The binder covers a largely helical surface of arsenate reductase from Actinomycetes, formed mainly by a helix early in the chain and another near its end, along with neighbouring loops. The binder is a nanobody of 120 residues, and numbering runs sequentially along each chain rather than by an antibody scheme.

Target sequence: MDIDATFLPSSCTLPTAERPLRLAEFADLFARSASGPVRVSPTRLRLTLDDDPVVLATARDLAGRESACCSFFTFDFGDGGALTVDVPPAQATVLDGLERLAR

Starting binder: QGQLVESGGGLVQPGGSLRLSCADAGSFFGILLMGWYRQAPGKERELVARITVYGVIFYADFVKGRFTISRDNAKSTLYLQMNSLKPEDTAMYYCAKFVWEGQFLVEDYWGQGTRVTVSA

Folding the sequences together gives this model.
């Protein structure tokens, strides 16, 4: 059965072989600096990073690289190390994975 | 698959030490991090310590330097050295691993737990 040509393709261009490496980078960041993950909804995860310039610079770099290849992510950096991650409903399972790495 | 077997728990007096072990009989392929978690009666399971595939370590605030997590890749074993134990450390201790399952999927695998009792 053919998929209709109007079906939107995935918004992520990261090659399959690199995906576990990217997940490992998130795991390292969260292990160094994340606390108190709160799953606000199926599409929103909130974290608190250490309010440290090196940690926050690392997080912004990682978020930027992830957004460049997987445009379905929205990262919002708030005061005091607050980080909010939003995805569309179709990518809720990706957010499940990130949440597990933050616990 | 992810069969994890904890050992090393037991009864100990306050101030004592225990070394927990977590043997991983499953595949090490795709492991992103491993950790120790604990659950006291009537309480939620909580993180004690975790270590990533690249060796980055995190400890919960209540650990305060008393516990040390380590991993022996040659033996496929995760350890938790627990020193200066307190009655509030009494709990069932669980080993967990978090594994890449393709695409961006991460699954968690847990052992059956080992009981630690610290009594005056």
């Amino acid at each position: 059965m053919d998929i209709d040509a109007t079906f939107l393709p995935s918004s992520c261009t990261l090659p399959t072989a690199e995906r576990p490496l990217r997940l490992a980078e998130f795991a390292d960041l969260f292990a160094r600096s994340a606390s108190g993950p709160v799953r606000v909804s199926p599409t929103r995860l909130r974290l608190t990073l250490d309010d440290d310039p090196v940690v926050l610079a690392t997080a912004r770099d990682l978020a930027g690289r992830e957004s460049a290849c997987c445009s379905f992510f929205t990262f919002d950096f708030g005061d005091g190390g607050a980080l909010t991650v939003d995805v569309p409903p179709a990518q809720a399972t990706v957010l499940d994975g990130l949440e597990r790495l933050a616990r | 698959q992810g069969q994890l077997v904890e050992s090393g728990g037991g009864l100990v007096q306050p101030g004592g030490s225990l070394r927990l072990s977590c043997a991983d009989a499953g595949s090490f392929f795709g492991i992103l991090l491993m950790g120790w978690y604990r659950q006291a009666p009537g309480k939620e399971r909580e993180l004690v310590a975790r270590i990533t595939v690249y060796g980055v370590i995190f400890y919960a605030d209540f650990v305060k330097g008393r516990f040390t997590i380590s991993r022996d890749n040659a033996k496929s074993t995760l350890y938790l050295q627990m020193n200066s134990l307190k009655p509030e450390d009494t709990a069932m201790y669980y080993c967990a691993k978090f594994v890449w399952e393709g695409q961006f999927l991460v699954e968690d695998y847990w052992g059956q737990g080992t009981r630690v009792t610290v009594s005056a």

Every structure and outcome here comes from computation, and none has been measured in an experiment. Each step mutates the best design so far, called the reference, and is compared with it.

## Step 1: W100N

How does W100N, in the binder's CDR3, rate as a change to predicted binding? Harmful, most likely. Asparagine replaces a large aromatic ring system with a small polar amide. Neither the starting design nor this variant can be placed reliably on the target, so no particular contact can be blamed. The start remains the reference.

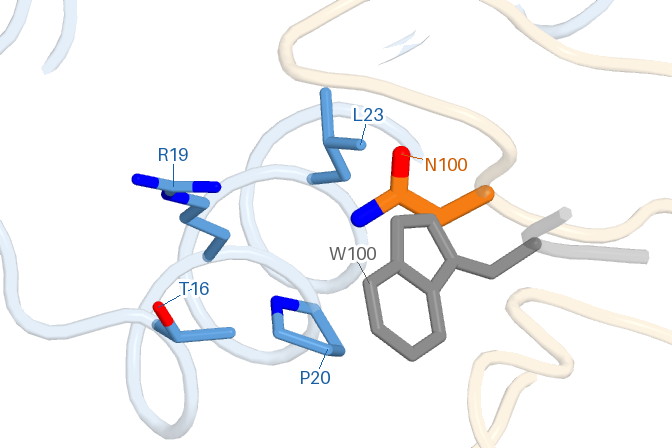
W100N near target T16, R19, P20 and L23, with the old side chain in gray, the new one in orange and target residues in blue. Dashes in these pictures mark polar contacts in a single prediction; a bond that most other predictions lack is treated as absent in the text.

## Step 2: W100R

If the W100R variant were made, would it lose grip on the target? Yes, its grip is expected to loosen. Arginine is long and positively charged, and again the placement is uncertain. Both polar replacements rank below tryptophan, which suggests that this position prefers a broad nonpolar surface. The binder keeps W100.

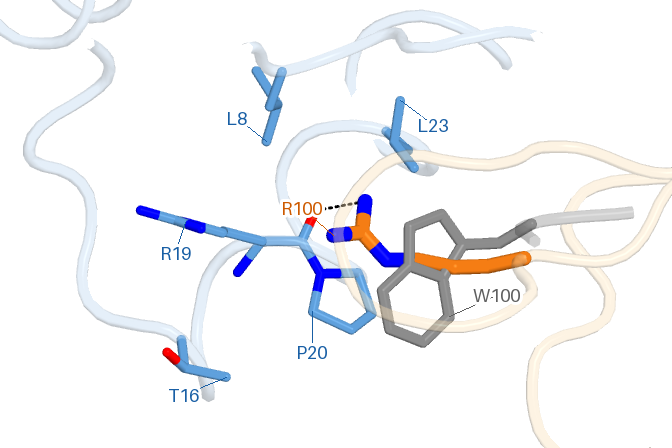
W100R with target L8, T16, R19, P20 and L23.

## Step 3: V53I and I57A

Are V53I and I57A, made together in CDR2, likely to hurt the interaction? Yes, the prediction is that they do. One hydrophobic side chain grows by a carbon while the other shrinks to a methyl group. With no dependable structure, their effects cannot be separated here, and neither is kept.

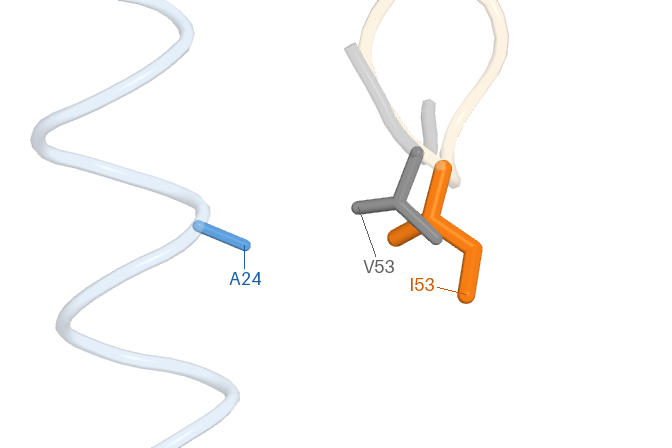
V53I beside target A24.

## Step 4: F104V

Is the F104V variant predicted to bind more strongly? No, it is predicted to bind more weakly. Valine keeps this CDR3 position hydrophobic but lacks the reach and flat face of phenylalanine. Size or shape may therefore matter, although the docking is too uncertain to show how. F104 stays.

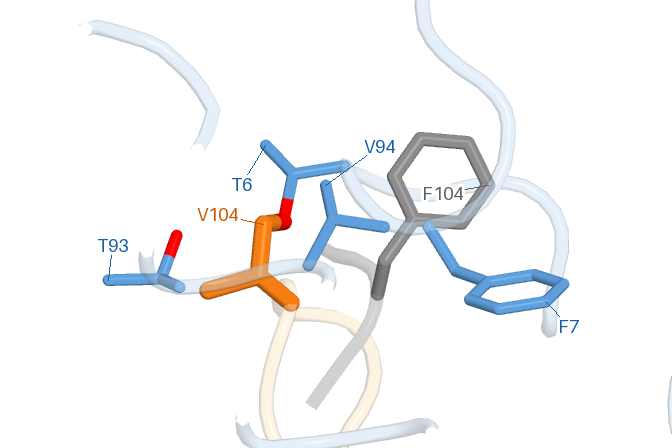
F104V with target T6, F7, T93 and V94, the old binder laid onto the new pose.

## Step 5: R50Y and Q103Y

Do R50Y in CDR2 and Q103Y in CDR3 reduce the binder's computed affinity? Yes, together they lower it. Tyrosine rings replace a positive charge and a flexible amide. There are no trustworthy contacts to say which exchange is responsible, and both are dropped.

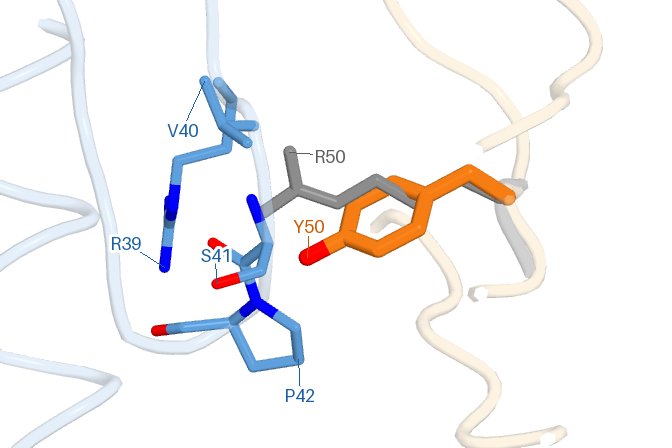
R50Y with target R39, V40, S41 and P42, the old binder superimposed on the new pose.

## Step 6: I57A

How would you rate I57A on its own? Most likely harmful to modelled binding. Trimming this CDR2 side chain is costly even without V53I, so it may account for some of the loss in step 3. Isoleucine might support the loop's shape, but the unsettled complex cannot confirm that. I57 is retained.

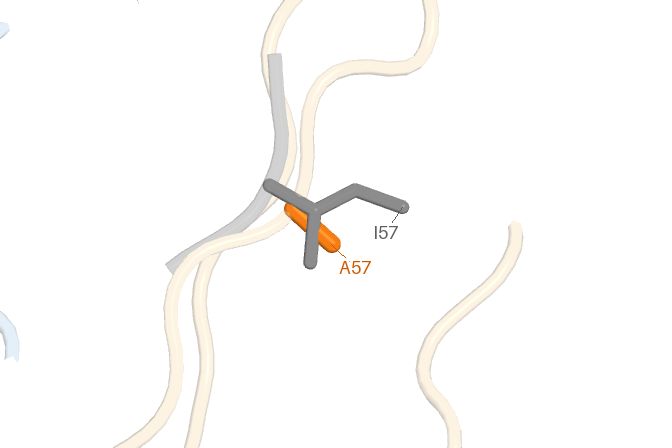
I57A, with the old binder laid onto the new pose and no target residue near enough to draw.

## Step 7: D108L

Would a binder carrying D108L hold the target less tightly? Yes, its predicted hold weakens. Leucine puts a hydrophobic branch where CDR3 has a negative charge. Neither version settles into a credible position on the target, so contacts offer no explanation. The starting design is still the reference.

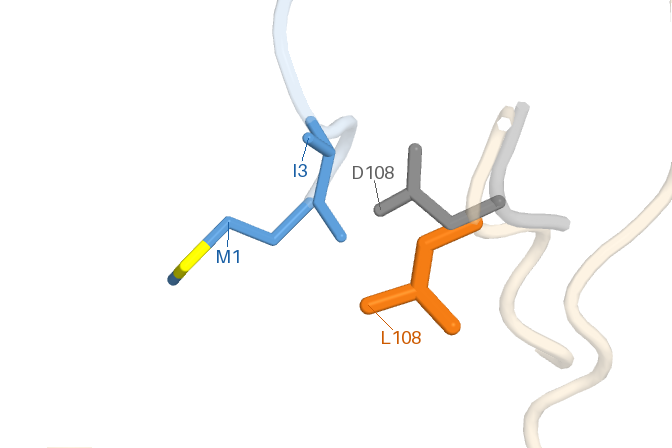
D108L with target M1 and I3, the old binder overlaid on the new pose.

## Step 8: F58R

Is F58R, in CDR2, likely to hurt the interaction? No, it is predicted to help greatly, and the variant becomes the reference.

The binder now takes up a well-defined position. Its R58 lies against target A31, S33 and A34, hydrogen bonds to the backbone of S33 and A34, and forms a salt bridge with target D50. Here a target helix gives way to a loop, an arrangement that tends to leave backbone carbonyls exposed. Arginine can donate hydrogen bonds to them and phenylalanine cannot, which plausibly explains the gain.

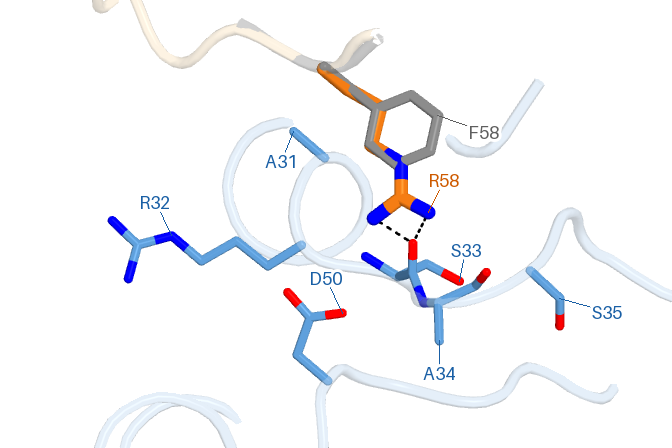
F58R with target A31, R32, S33, A34, S35 and D50.

## Step 9: R50D

Is the binder's R50D variant predicted to bind more strongly? No, its computed binding is far weaker. In the reference, R50 of CDR2 hydrogen bonds to the backbone of target L101, A102 and R103, at the end of the chain. With aspartate, the binder no longer docks convincingly. A short, negative side chain cannot donate those bonds and is probably repelled by the oxygens there. The mutation is discarded.

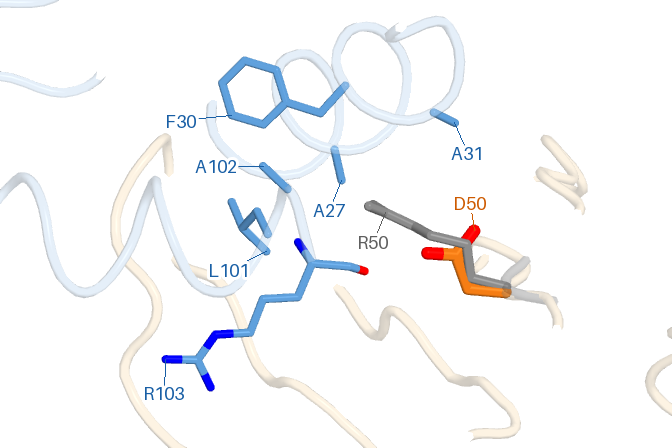
R50D with target A27, F30, A31, L101, A102 and R103, the variant laid onto the earlier design's pose.

## Step 10: L33M and T52K

Do L33M in CDR1 and T52K in CDR2 reduce predicted affinity? Yes, sharply. In the reference, binder L33 rests on target L101, while binder T52 fits against target A27 and D28 and hydrogen bonds to D28. The variant has no reliable placement.

Lysine might seem a natural partner for an aspartate, but it may be too long for the space that threonine fills. Methionine could also disturb the fit against L101. The pair leaves the cause open, and neither is carried forward.

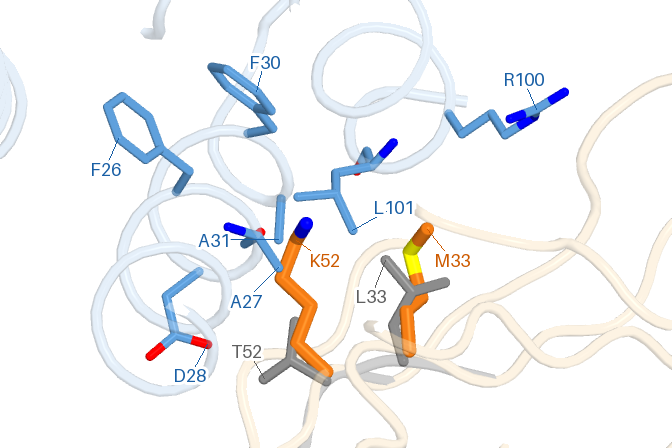
T52K and L33M with target A27, D28, A31, R100 and L101, the variant overlaid on the earlier design's pose.

## Step 11: R58W

How does R58W rate as a change to the binder? Most likely very harmful to predicted binding. The reference's arginine bonds to the target backbone at S33 and A34 and pairs with target D50, whereas tryptophan leaves the whole pose in doubt. Phenylalanine also fares poorly here, so aromatic bulk seems a poor substitute for a flexible, charged hydrogen bond donor. R58 stays.

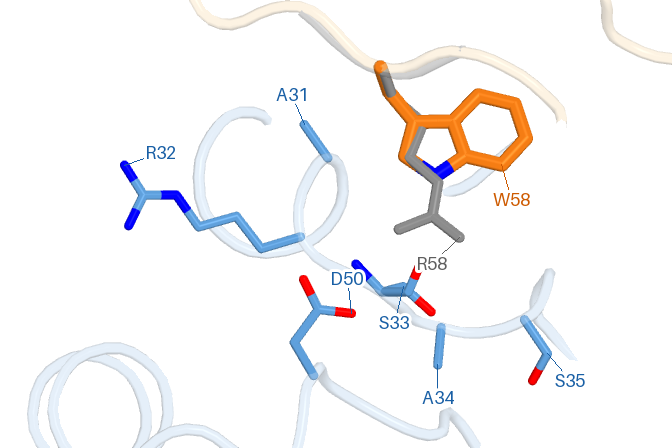
R58W with target A31 to S35 and D50, the variant superimposed on the earlier design's pose.

## Step 12: F98V

If the F98V variant were made, would it lose grip? No, its modelled grip stays about the same. In CDR3, F98 presses against target R100, while the smaller valine only grazes target R100 and L101.

Elsewhere, binder V106 gains contact with target L23, and binder D108 with target R100. Binder R58 loses its packing against target A34 and its salt bridge to target D50. These shifts may roughly cancel, and the reference is unchanged.

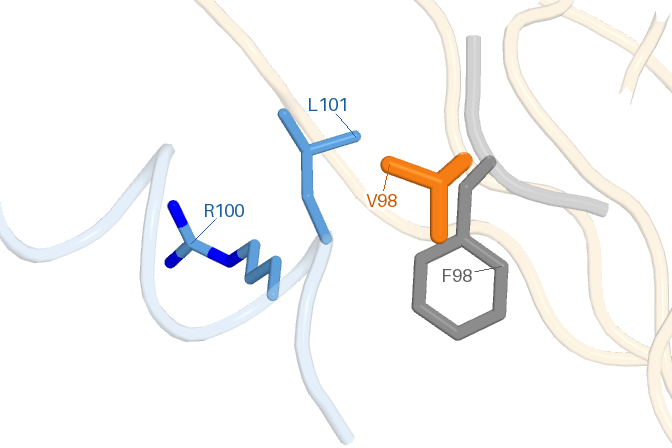
F98V beside target R100 and L101.

## Step 13: R50K

Would you expect R50K to hurt the interaction? No, it improves the computed binding, and this variant becomes the reference. Binder K50 keeps hydrogen bonds to the backbone of target L101 and R103, gives up the one to A102, and now sits against target A31.

Binder V56 also gains contact with target R32, while binder R58 loses its hydrogen bond to target S33, its packing against A34 and its salt bridge to D50. Lysine preserves the positive charge with a smaller tip, which may let CDR2 seat more comfortably.

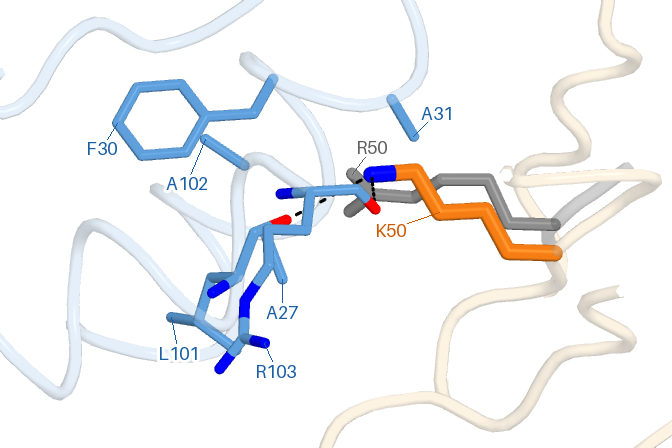
R50K with target A27, F30, A31, L101, A102 and R103.

## Step 14: K50L and V56I

Is a variant with K50L and V56I, both in CDR2, predicted to bind more strongly? No, it is expected to bind much more weakly. Leucine makes none of lysine's hydrogen bonds to the target backbone and scarcely reaches target A31. Binder I56 still meets target D28 and R32 but loses valine's contact with A31.

Binder L33 also comes away from target L101, and framework Y37 loses its hydrogen bond to the backbone of target R103. Releasing the target's chain end looks like the main cost, though the two mutations are not tested separately. Neither is kept.

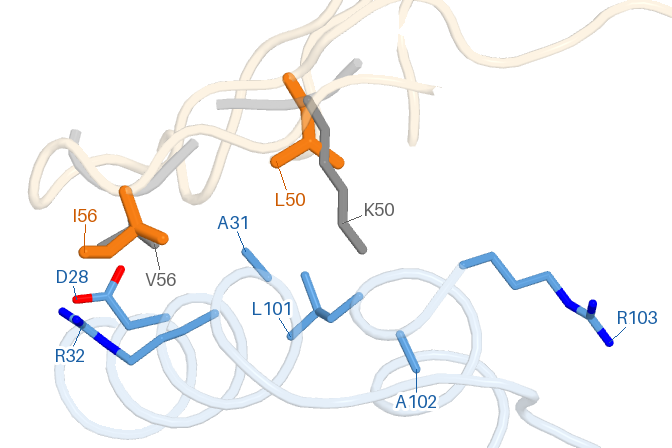
V56I and K50L with target D28, A31, R32, L101, A102 and R103.

## Step 15: Y54R and D108A

Do Y54R in CDR2 and D108A in CDR3 reduce the binder's predicted affinity? No, they raise it, and both enter the reference. Binder Y54 lies against target A24 and D28. Arginine keeps those contacts, extends to target E25 and forms a salt bridge with D28. Meanwhile, binder A108 only brushes target R100, giving up the packing and salt bridge that aspartate makes there.

A positive side chain suits this acidic stretch of helix and may outweigh the lost bridge. Because the mutations arrive together, however, the gain belongs to the pair.

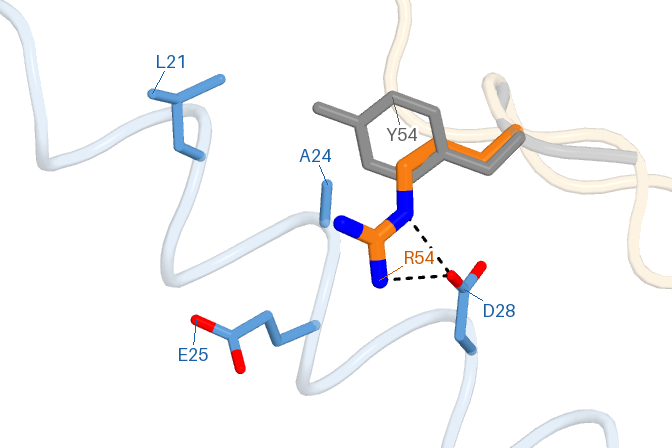
Y54R with target L21, A24, E25 and D28.

## Step 16: L105I

How would you rate L105I, in CDR3? Neutral for predicted binding, most likely. Leucine contacts target T93 and V94, while isoleucine retains only T93. The two side chains have the same size and similar hydrophobicity, and the site seems to tolerate either branching pattern. The reference keeps L105.

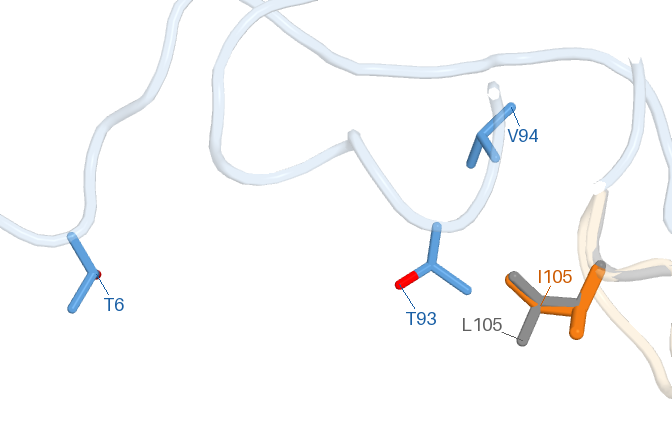
L105I with target T6, T93 and V94.

## Step 17: K50V

If the K50V variant were made, would it lose grip on the target? Yes, its predicted grip loosens greatly. In the current reference, binder K50 touches target A31 and hydrogen bonds to the backbone of L101, A102 and R103. With valine, no dependable pose remains. As with aspartate and leucine, the likely problem is a side chain that lacks both reach and a positive, hydrogen-donating tip. K50 stays.

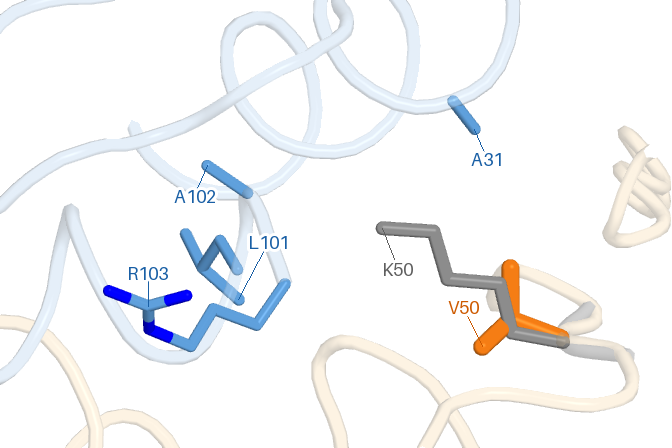
K50V with target A31, L101, A102 and R103, the variant laid onto the earlier design's pose.

## What the target asks of a binder

The best design in the series is the reference from step 15. It carries R50K, Y54R, F58R and D108A, and its predicted binding ranks far above that of the start.

Its sequence: QGQLVESGGGLVQPGGSLRLSCADAGSFFGILLMGWYRQAPGKERELVAKITVRGVIRYADFVKGRFTISRDNAKSTLYLQMNSLKPEDTAMYYCAKFVWEGQFLVEAYWGQGTRVTVSA

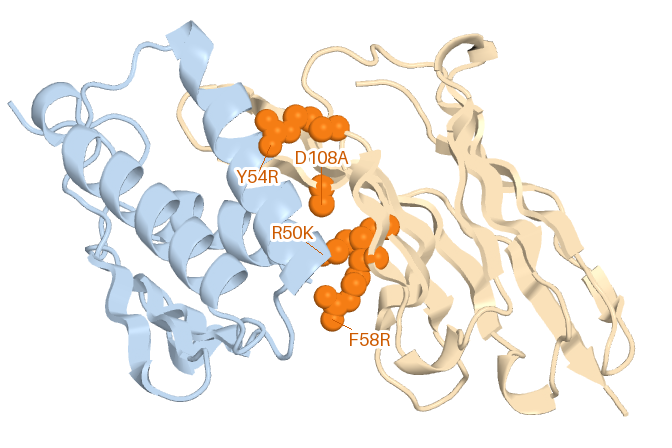
The whole final complex, with the target in pale blue, the binder in pale orange and side chains that differ from the start as orange spheres.

The predictions most clearly favor long, positive hydrogen bond donors where the target's helices end. Arginine at binder position 58 reaches the backbone of target A31 and A34 in this design, and its earlier salt bridge to target D50 appears dispensable. At binder position 50, lysine is preferred to arginine for holding the backbone of target L101 to R103, with framework Y37 also bonding to R103. Nearby, binder T52, R54 and V56 gather around target D28, offering a hydrogen bond, a salt bridge and packing, respectively. Support for R54 comes only in combination with D108A.

The rest of the modelled interface is largely hydrophobic. Binder W100 covers target T16, P20 and L23, while binder F104 nestles among target residues including L14, R19, L23, C70 and V94, and the predictions favor keeping both rings. Binder L32, L33 and V106 surround target L101. There seems to be some freedom at binder positions 98 and 105, where valine and isoleucine, respectively, make little difference.

The predictions argue against acidic or aliphatic residues at binder position 50, aromatic rings at 58, polar replacements at 100, smaller side chains at 57 and 104, and the pairing of L33M with T52K. They favor a binder that keeps its hydrophobic contacts with the helices and directs flexible positive side chains toward the exposed backbone at their ends.